A nanobody against a RelE/ParE family toxin

A lysine on one of the target's helices is the most distinctive residue of this site: in the starting design, side chains from two nanobody loops gather around its positive charge. The target is a type II toxin-antitoxin system RelE/ParE family toxin from the Terrabacteria group. All structures here are predictions, and every effect on binding is computed from them, not measured.

Target sequence: MYEIIFYDTADGKCPVQDFLDSLDSKFLAKTLRTIDLLETNGPLLREPYSKPLENGIFELRTKHGSDINRVFYFFIIGQKIILTNGIIKKTNKTPKSAIDLAKKYKTDYEWRHRNEQL

Starting nanobody: QVQLVESGGGLVQAGGSLRLSCAASGFISSSADVAWYRQAPGKEREWVAAIIPYGGYIRYADSVKGRFTISRDNAKNTVYLQMNSLKPEDTAVYYCNVGEEKSYWDYLEYWGQGTQVTVSA

Predicted structure:
Amino acid sequence: MYEIIFYDTADGKCPVQDFLDSLDSKFLAKTLRTIDLLETNGPLLREPYSKPLENGIFELRTKHGSDINRVFYFFIIGQKIILTNGIIKKTNKTPKSAIDLAKKYKTDYEWRHRNEQL
Amino acid sequence: QVQLVESGGGLVQAGGSLRLSCAASGFISSSADVAWYRQAPGKEREWVAAIIPYGGYIRYADSVKGRFTISRDNAKNTVYLQMNSLKPEDTAVYYCNVGEEKSYWDYLEYWGQGTQVTVSA
């Protein structure tokens, strides 16, 4: 079982929490269940729920009708998973801007936590 | 198969209270999300409140926040909606809803037949 951590920006904002707060109750319920599956399965989680992208970034996918939301994440040492940001798109293609944002947040997280032993 | 039956509706004066119940005739997993919706005559059905067991989320529509409380009793297989400080605009048929995702593609959703709530001025 992995520990799920929501990334916080240096100024205290939480992009994943803001994303979850924007979802209607059914989409939120499905998204939270998918995050629970990630917590339970960690790196064993596969398509259709999870897809590796680039630079150690993964996308977690939740379907609601014709919409699919994507929550981006990466692994760190100690069986921990950092969720960075989320989007909703009807297309199968993940926007480059969302992936670039996830990379930016990963770099920021790694820099600010560079002195943690566990 | 699950059937949902709402009860507790009725006629009440503005400022009054009612407690709605939604009894299930079959098994409802503790991991299922539960919700109340309402539909006024000539209007679309609107969401009112939900309990989402993953993450412990309880959500309310802005129009009922602070006045309504959703709860569930898993041992009794029942969902409740406590409605306080009722207003004429709360007049609607109230529907119980239960949802459970079985897989990425398979989502089971159940609706009750509804119970009428009428709030007189």

Numbering runs sequentially along each chain, with no antibody scheme. The lysine is target K26, met by binder D33 from CDR1 and N97, Y107 and E109 from CDR3. CDR2 covers nearby target L28, A29 and L32, while CDR3 also reaches target P48, Y49 and strand residues R61 to K63. Mutations are always in the binder, and each variant is compared with its parent, the best design so far.

We begin with I to Y at position 52, in CDR2, which ranks better. Isoleucine rests against target S25, L28 and A29. Tyrosine keeps these contacts, extends to L32 and forms a hydrogen bond with S25. A large ring with a polar tip plausibly suits a hydrophobic patch edged by serine. This variant becomes the parent.

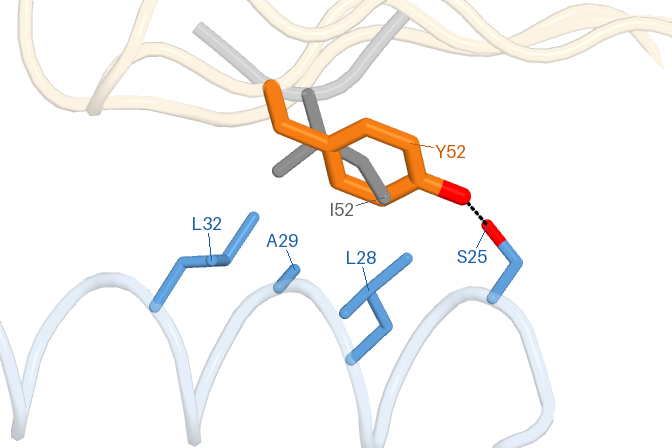
I to Y at position 52 beside target S25, L28, A29 and L32, with the old side chain gray, the new one orange and target residues blue. The close-ups each come from a single predicted structure, whose polar contacts are dashed; the text follows the consensus of the predictions, so the two can differ.

Combining R to K at position 59, N to A at position 97 and Y to K at position 104 ranks far worse. In the parent, binder R59 pairs with target D21, N97 hydrogen-bonds to K26, and Y104 lies across P48, Y49 and the strand. The variant has no reliable predicted placement, and we cannot say which mutation is responsible.

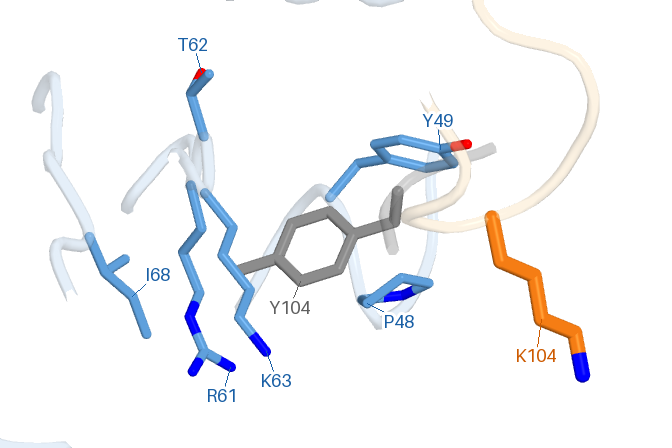
Y to K at position 104, with target P48, Y49, R61, T62, K63 and I68.

E to R at position 101, in CDR3, is computed to be strongly unfavorable. The glutamate touches target K30 and forms a salt bridge with target R33. The variant's position on the target is uncertain, but a likely explanation is that reversing the charge turns attraction into repulsion.

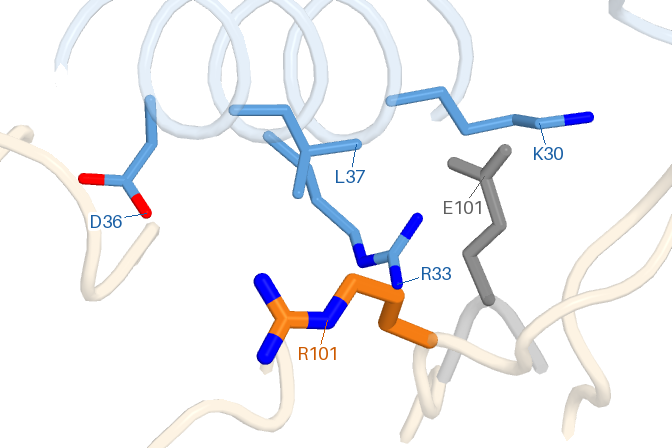
E to R at position 101, laid onto the parent's pose near target K30, R33, D36 and L37.

With Y to R at position 52, R to M at position 59 and Y to N at position 104, the design ranks much lower. It gives up the ring on the helix, the charge that pairs with target D21 and the ring by the strand. No dependable complex emerges to tell these losses apart.

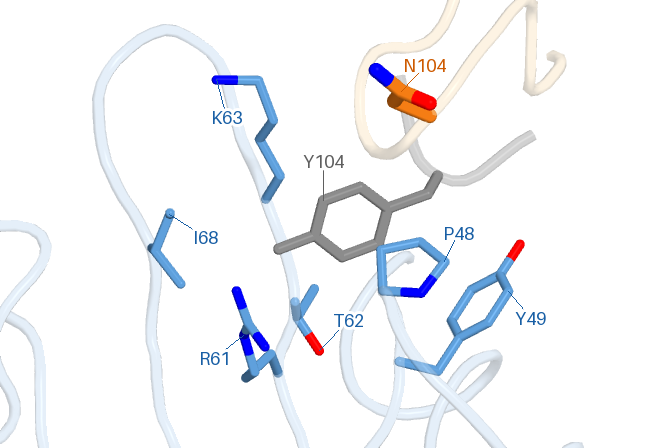
Y to N at position 104, overlaid on the parent's pose by target P48, Y49 and R61 to K63.

Y to F at position 104 ranks about the same as the parent. Phenylalanine covers the same target residues and keeps the backbone hydrogen bond to Y49, so the hydroxyl appears dispensable. The parent keeps its tyrosine.

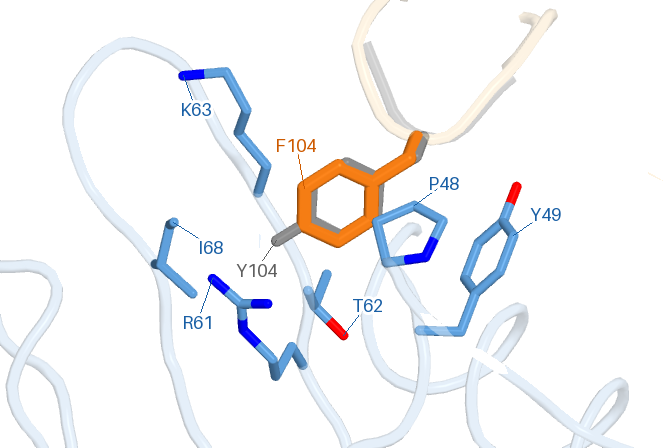
Y to F at position 104, beside target P48, Y49 and R61 to K63.

Y to N at position 104, on its own, comes out behind in the prediction. The backbone hydrogen bond to target Y49 survives, but the packing against the loop and strand disappears. CDR2 also adjusts, with binder P53 gaining helix contacts and Y54 trading target L32 for a hydrogen bond to D36. A small polar amide probably cannot replace the nonpolar surface that the ring supplies.

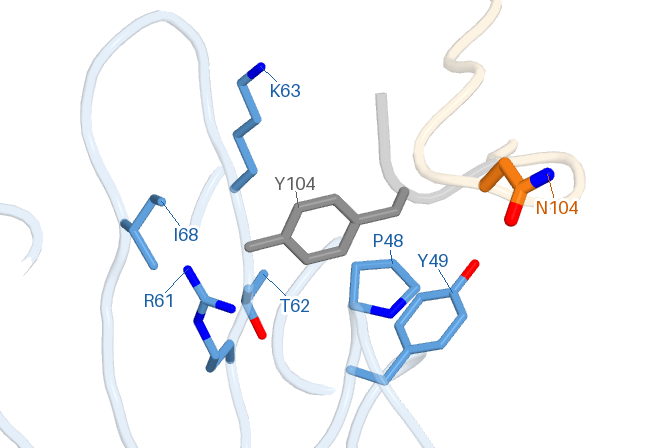
Y to N at position 104, facing target P48, Y49 and R61 to K63.

Next door, W to V at position 105 leaves the ranking essentially unchanged. Tryptophan touches target P48 and K63, and valine retains only K63. In this parent the large ring seems to add little, though it stays in place.

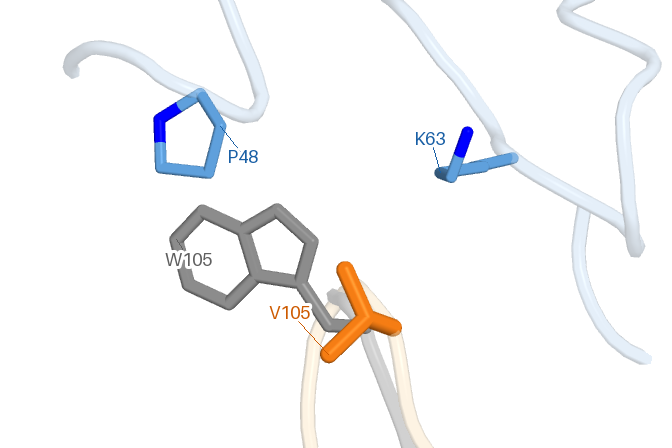
W to V at position 105, with target P48 and K63.

N to W at position 97, at the base of CDR3, ranks far lower. Asparagine hydrogen-bonds to target K26, whereas tryptophan only presses against it, and binder D33 loses its salt bridge to that lysine. Other contacts shift in CDR2 and CDR3. The bulky ring apparently disrupts the polar arrangement around the lysine's charge.

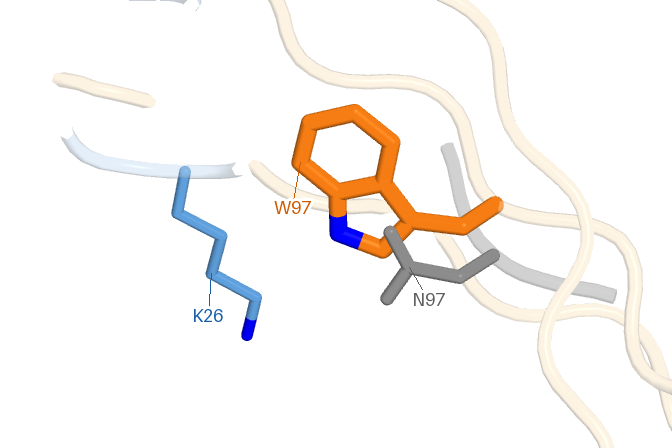
N to W at position 97, next to target K26.

A to I at position 32, in CDR1, is computed to be favorable. Alanine has no consistent contact with the target, while isoleucine reaches A29, K30 and R33. Lysine and arginine have hydrocarbon stems, which likely give it a nonpolar surface to rest on. Around target K26, binder D33 gains packing and Y107 lets go, and binder E101 loses packing on target R33. The isoleucine is carried forward.

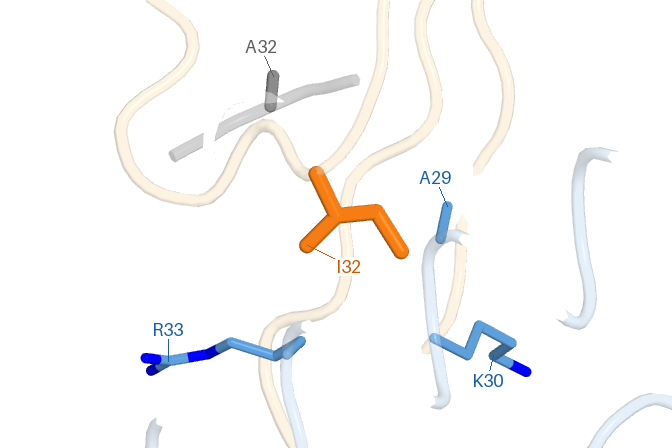
A to I at position 32, against target A29, K30 and R33.

Together, Y to W at position 57, Y to V at position 104 and E to D at position 109 come out ahead in the prediction. In CDR2, W57 gives up tyrosine's hydrogen bond to target Q17 but spreads from L32 onto L20 and L28. V104 keeps packing on target P48 and Y49 while losing the strand contacts and backbone hydrogen bond, and neighboring W105 now reaches target R61 and T62. D109 preserves the salt bridge to target K26, and binder E101 pairs with target R33. Better coverage of the leucines may contribute, but no mutation is isolated. All three pass into the new parent.

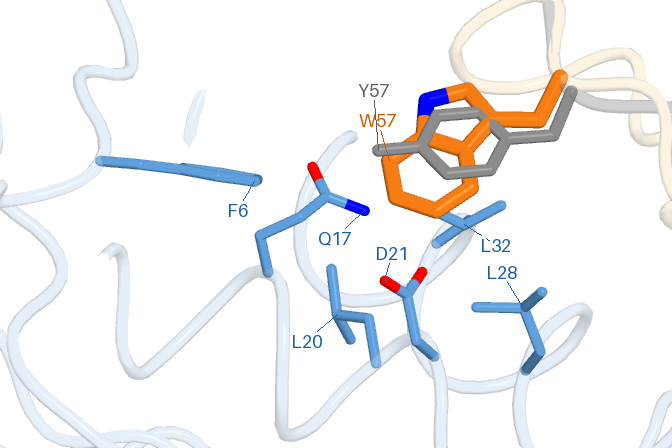
Y to W at position 57, among target F6, Q17, L20, D21, L28 and L32.

The combination of Y to D at position 54, W to T at position 57 and V to T at position 104 ranks much worse. Binder Y54 lies along target L32, R33 and D36, but aspartate makes no lasting contact. T57 holds only L32 of the leucine patch, while T104 keeps valine's contacts. The loss of aromatic cover in CDR2 is a plausible cause, though the effects cannot be separated.

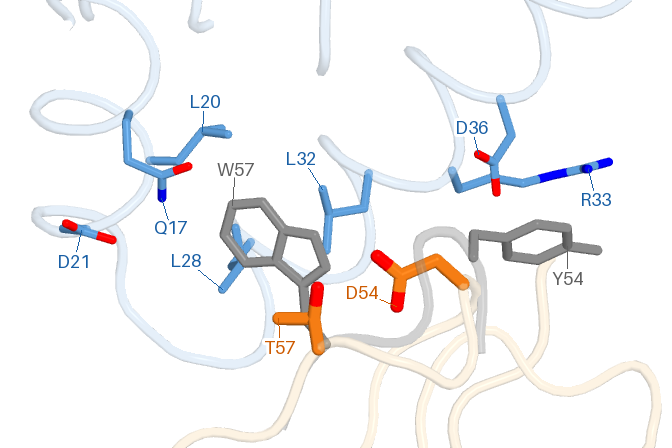
W to T at position 57 and Y to D at position 54, near target L20, L28, L32, R33 and D36.

Y to I at position 52, V to Y at position 104 and W to Y at position 105 jointly fall far behind in the prediction. Isoleucine loses target S25 and L32. Y104 recovers its strand contacts, but Y105 keeps only P48 and K63 from tryptophan's wider footprint, and binder E101 loses its salt bridge. Positions 104 and 105 seem to share one surface, so a gain at one may be offset at the other.

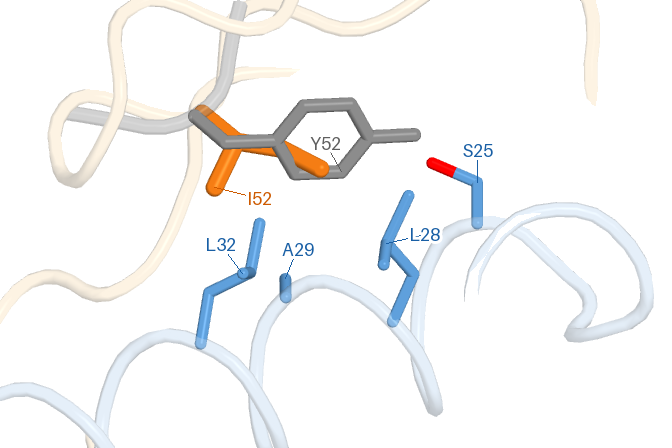
Y to I at position 52, with target S25, L28, A29 and L32.

A variant with I to L at position 32, D to N at position 33 and E to N at position 101 is computed to be highly unfavorable. It reshapes the side chain lying on target A29, K30 and R33, and neutralizes the acids paired with target K26 and R33. The prediction does not settle on a binding mode, so blaming the lost charges is only an inference.

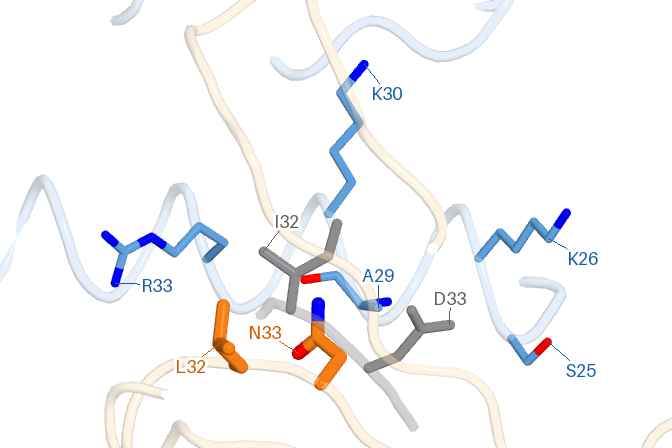
D to N at position 33 and I to L at position 32, beside target S25, K26, A29, K30 and R33.

D to N at position 109, in CDR3, ranks lower. The salt bridge with target K26 becomes a neutral hydrogen bond. Since the two side chains are nearly the same shape, the comparison suggests that the charge itself matters.

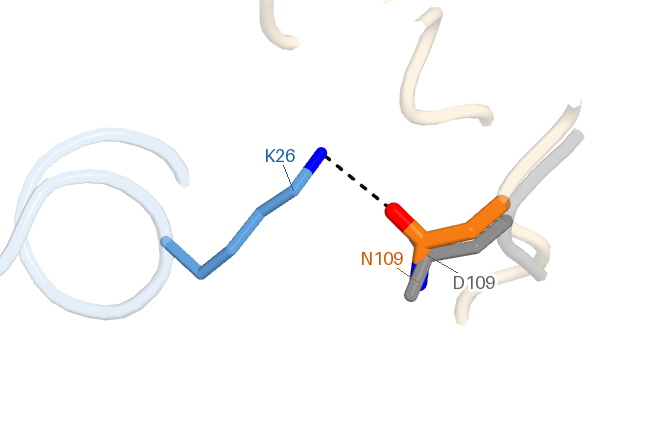
D to N at position 109, facing target K26.

I to M at position 32 ranks far worse. Where isoleucine sits against target A29, K30 and R33, methionine only grazes R33. Binder D33 and W105 each lose some packing, while P53 and Y107 gain contacts. Being hydrophobic is evidently not enough, and isoleucine's compact, branched shape may fit better than a flexible chain.

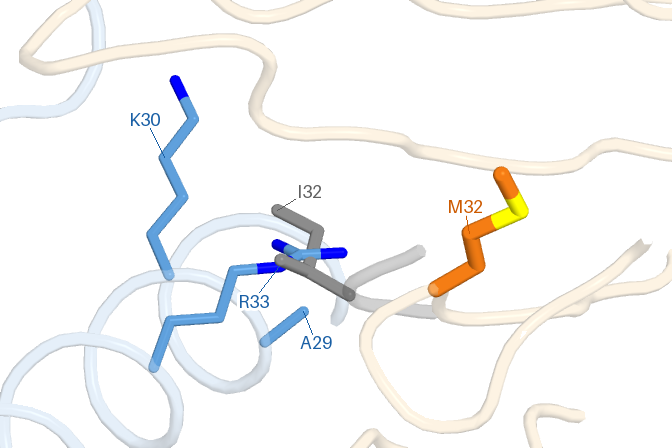
I to M at position 32, by target A29, K30 and R33.

G to R at position 99, in CDR3, comes out well behind in the prediction. Glycine only brushes target K26, and the arginine variant cannot be placed with confidence. A long positive side chain could crowd and repel the lysine, and losing glycine may also alter the loop.

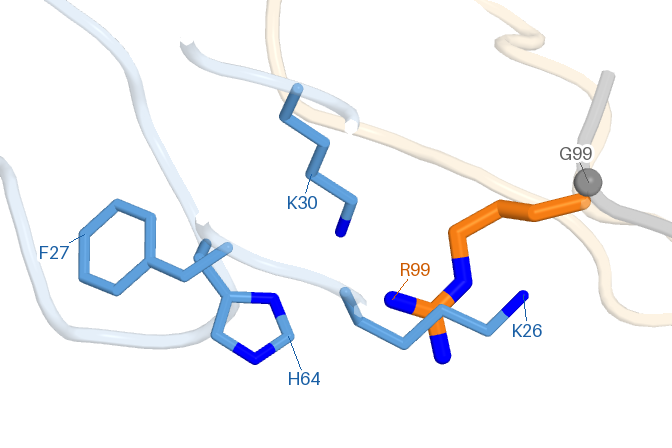
G to R at position 99, superimposed on the parent's pose near target K26, F27, K30 and H64.

Y to W at position 52, R to N at position 59 and W to S at position 105 together rank much lower. These mutations replace the tyrosine bonded to target S25, shorten a side chain resting on target L28, and remove the ring spanning the loop and strand. Without a trustworthy pose, contacts cannot explain the result.

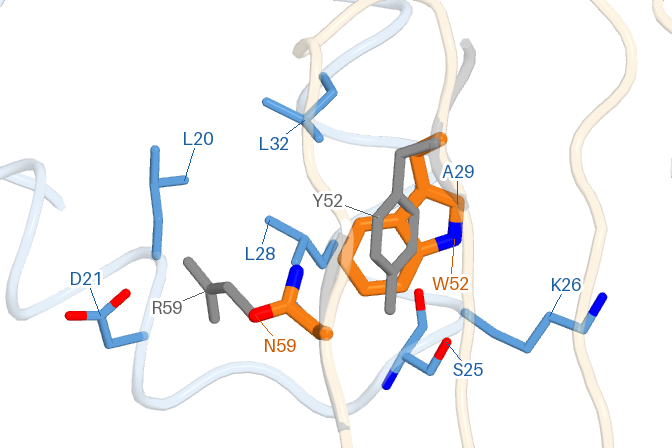
Y to W at position 52 and R to N at position 59, set on the parent's pose near target D21, S25, L28, A29 and L32.

The set of Y to M at position 52, W to F at position 57 and W to F at position 105 is computed to be very unfavorable. In the parent these rings cover target S25, the leucine patch and the strand. The replacements are hydrophobic but smaller, and may fill those surfaces poorly, though the modelled complex is too uncertain to show it.

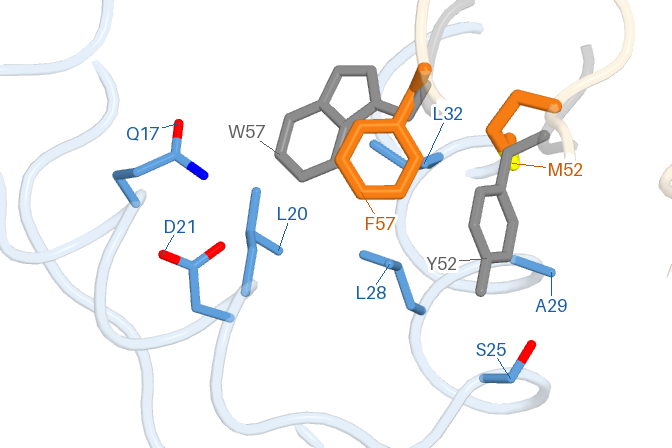
W to F at position 57 and Y to M at position 52, laid onto the parent's pose by target L20, S25, L28, A29 and L32.

Y to I at position 52, W to R at position 57 and V to Y at position 104 give a design that ranks far worse. I52 loses target S25 and L32, and R57 loses L20 and L28. Y104 regains the strand as binder W105 withdraws from target R61 and T62. Restoring that ring apparently does not offset the thinner cover on the leucines.

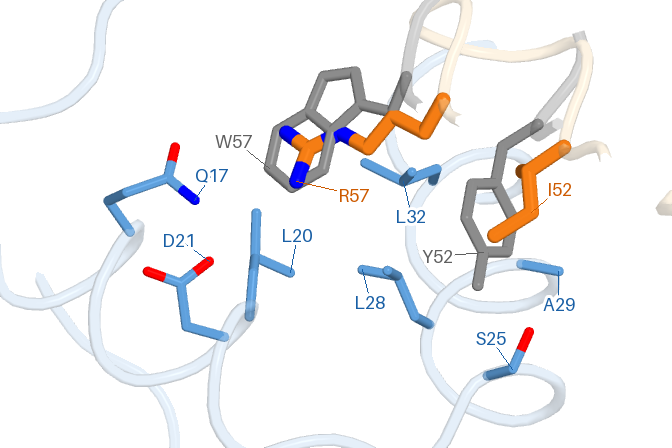
W to R at position 57 and Y to I at position 52, near target L20, S25, L28, A29 and L32.

The best design overall carries A to I at position 32, I to Y at position 52, Y to W at position 57, Y to V at position 104 and E to D at position 109. It ranks far higher than the start, and its interface is predicted with confidence.

Final nanobody: QVQLVESGGGLVQAGGSLRLSCAASGFISSSIDVAWYRQAPGKEREWVAAIYPYGGWIRYADSVKGRFTISRDNAKNTVYLQMNSLKPEDTAVYYCNVGEEKSVWDYLDYWGQGTQVTVSA

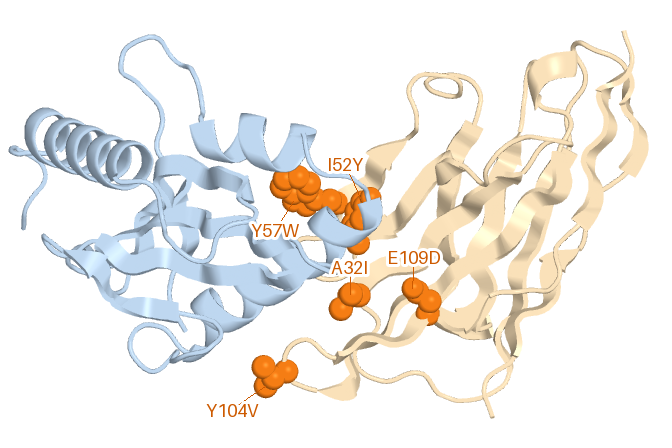
The whole final complex, with the target pale blue, the binder pale orange and side chains that differ from the start as orange spheres.

What does this target want from a binder? The predictions favor acidic and polar partners for its basic helix: binder D33, N97 and D109 around target K26, and binder E101 against target R33. They favor branched isoleucine at binder position 32 and tyrosine at 52, where it covers the helix and bonds to target S25. Aromatic rings at binder 54 and 57 cover the target leucines, although their value is inferred only from combined mutations. Target P48, Y49 and the strand seem to suit nonpolar packing shared between binder 104 and 105, with a large ring at one of them. The predictions argue against arginine at binder 99 or 101, tryptophan at 97, methionine at 32, asparagine at 104 and loss of the negative charge at 109.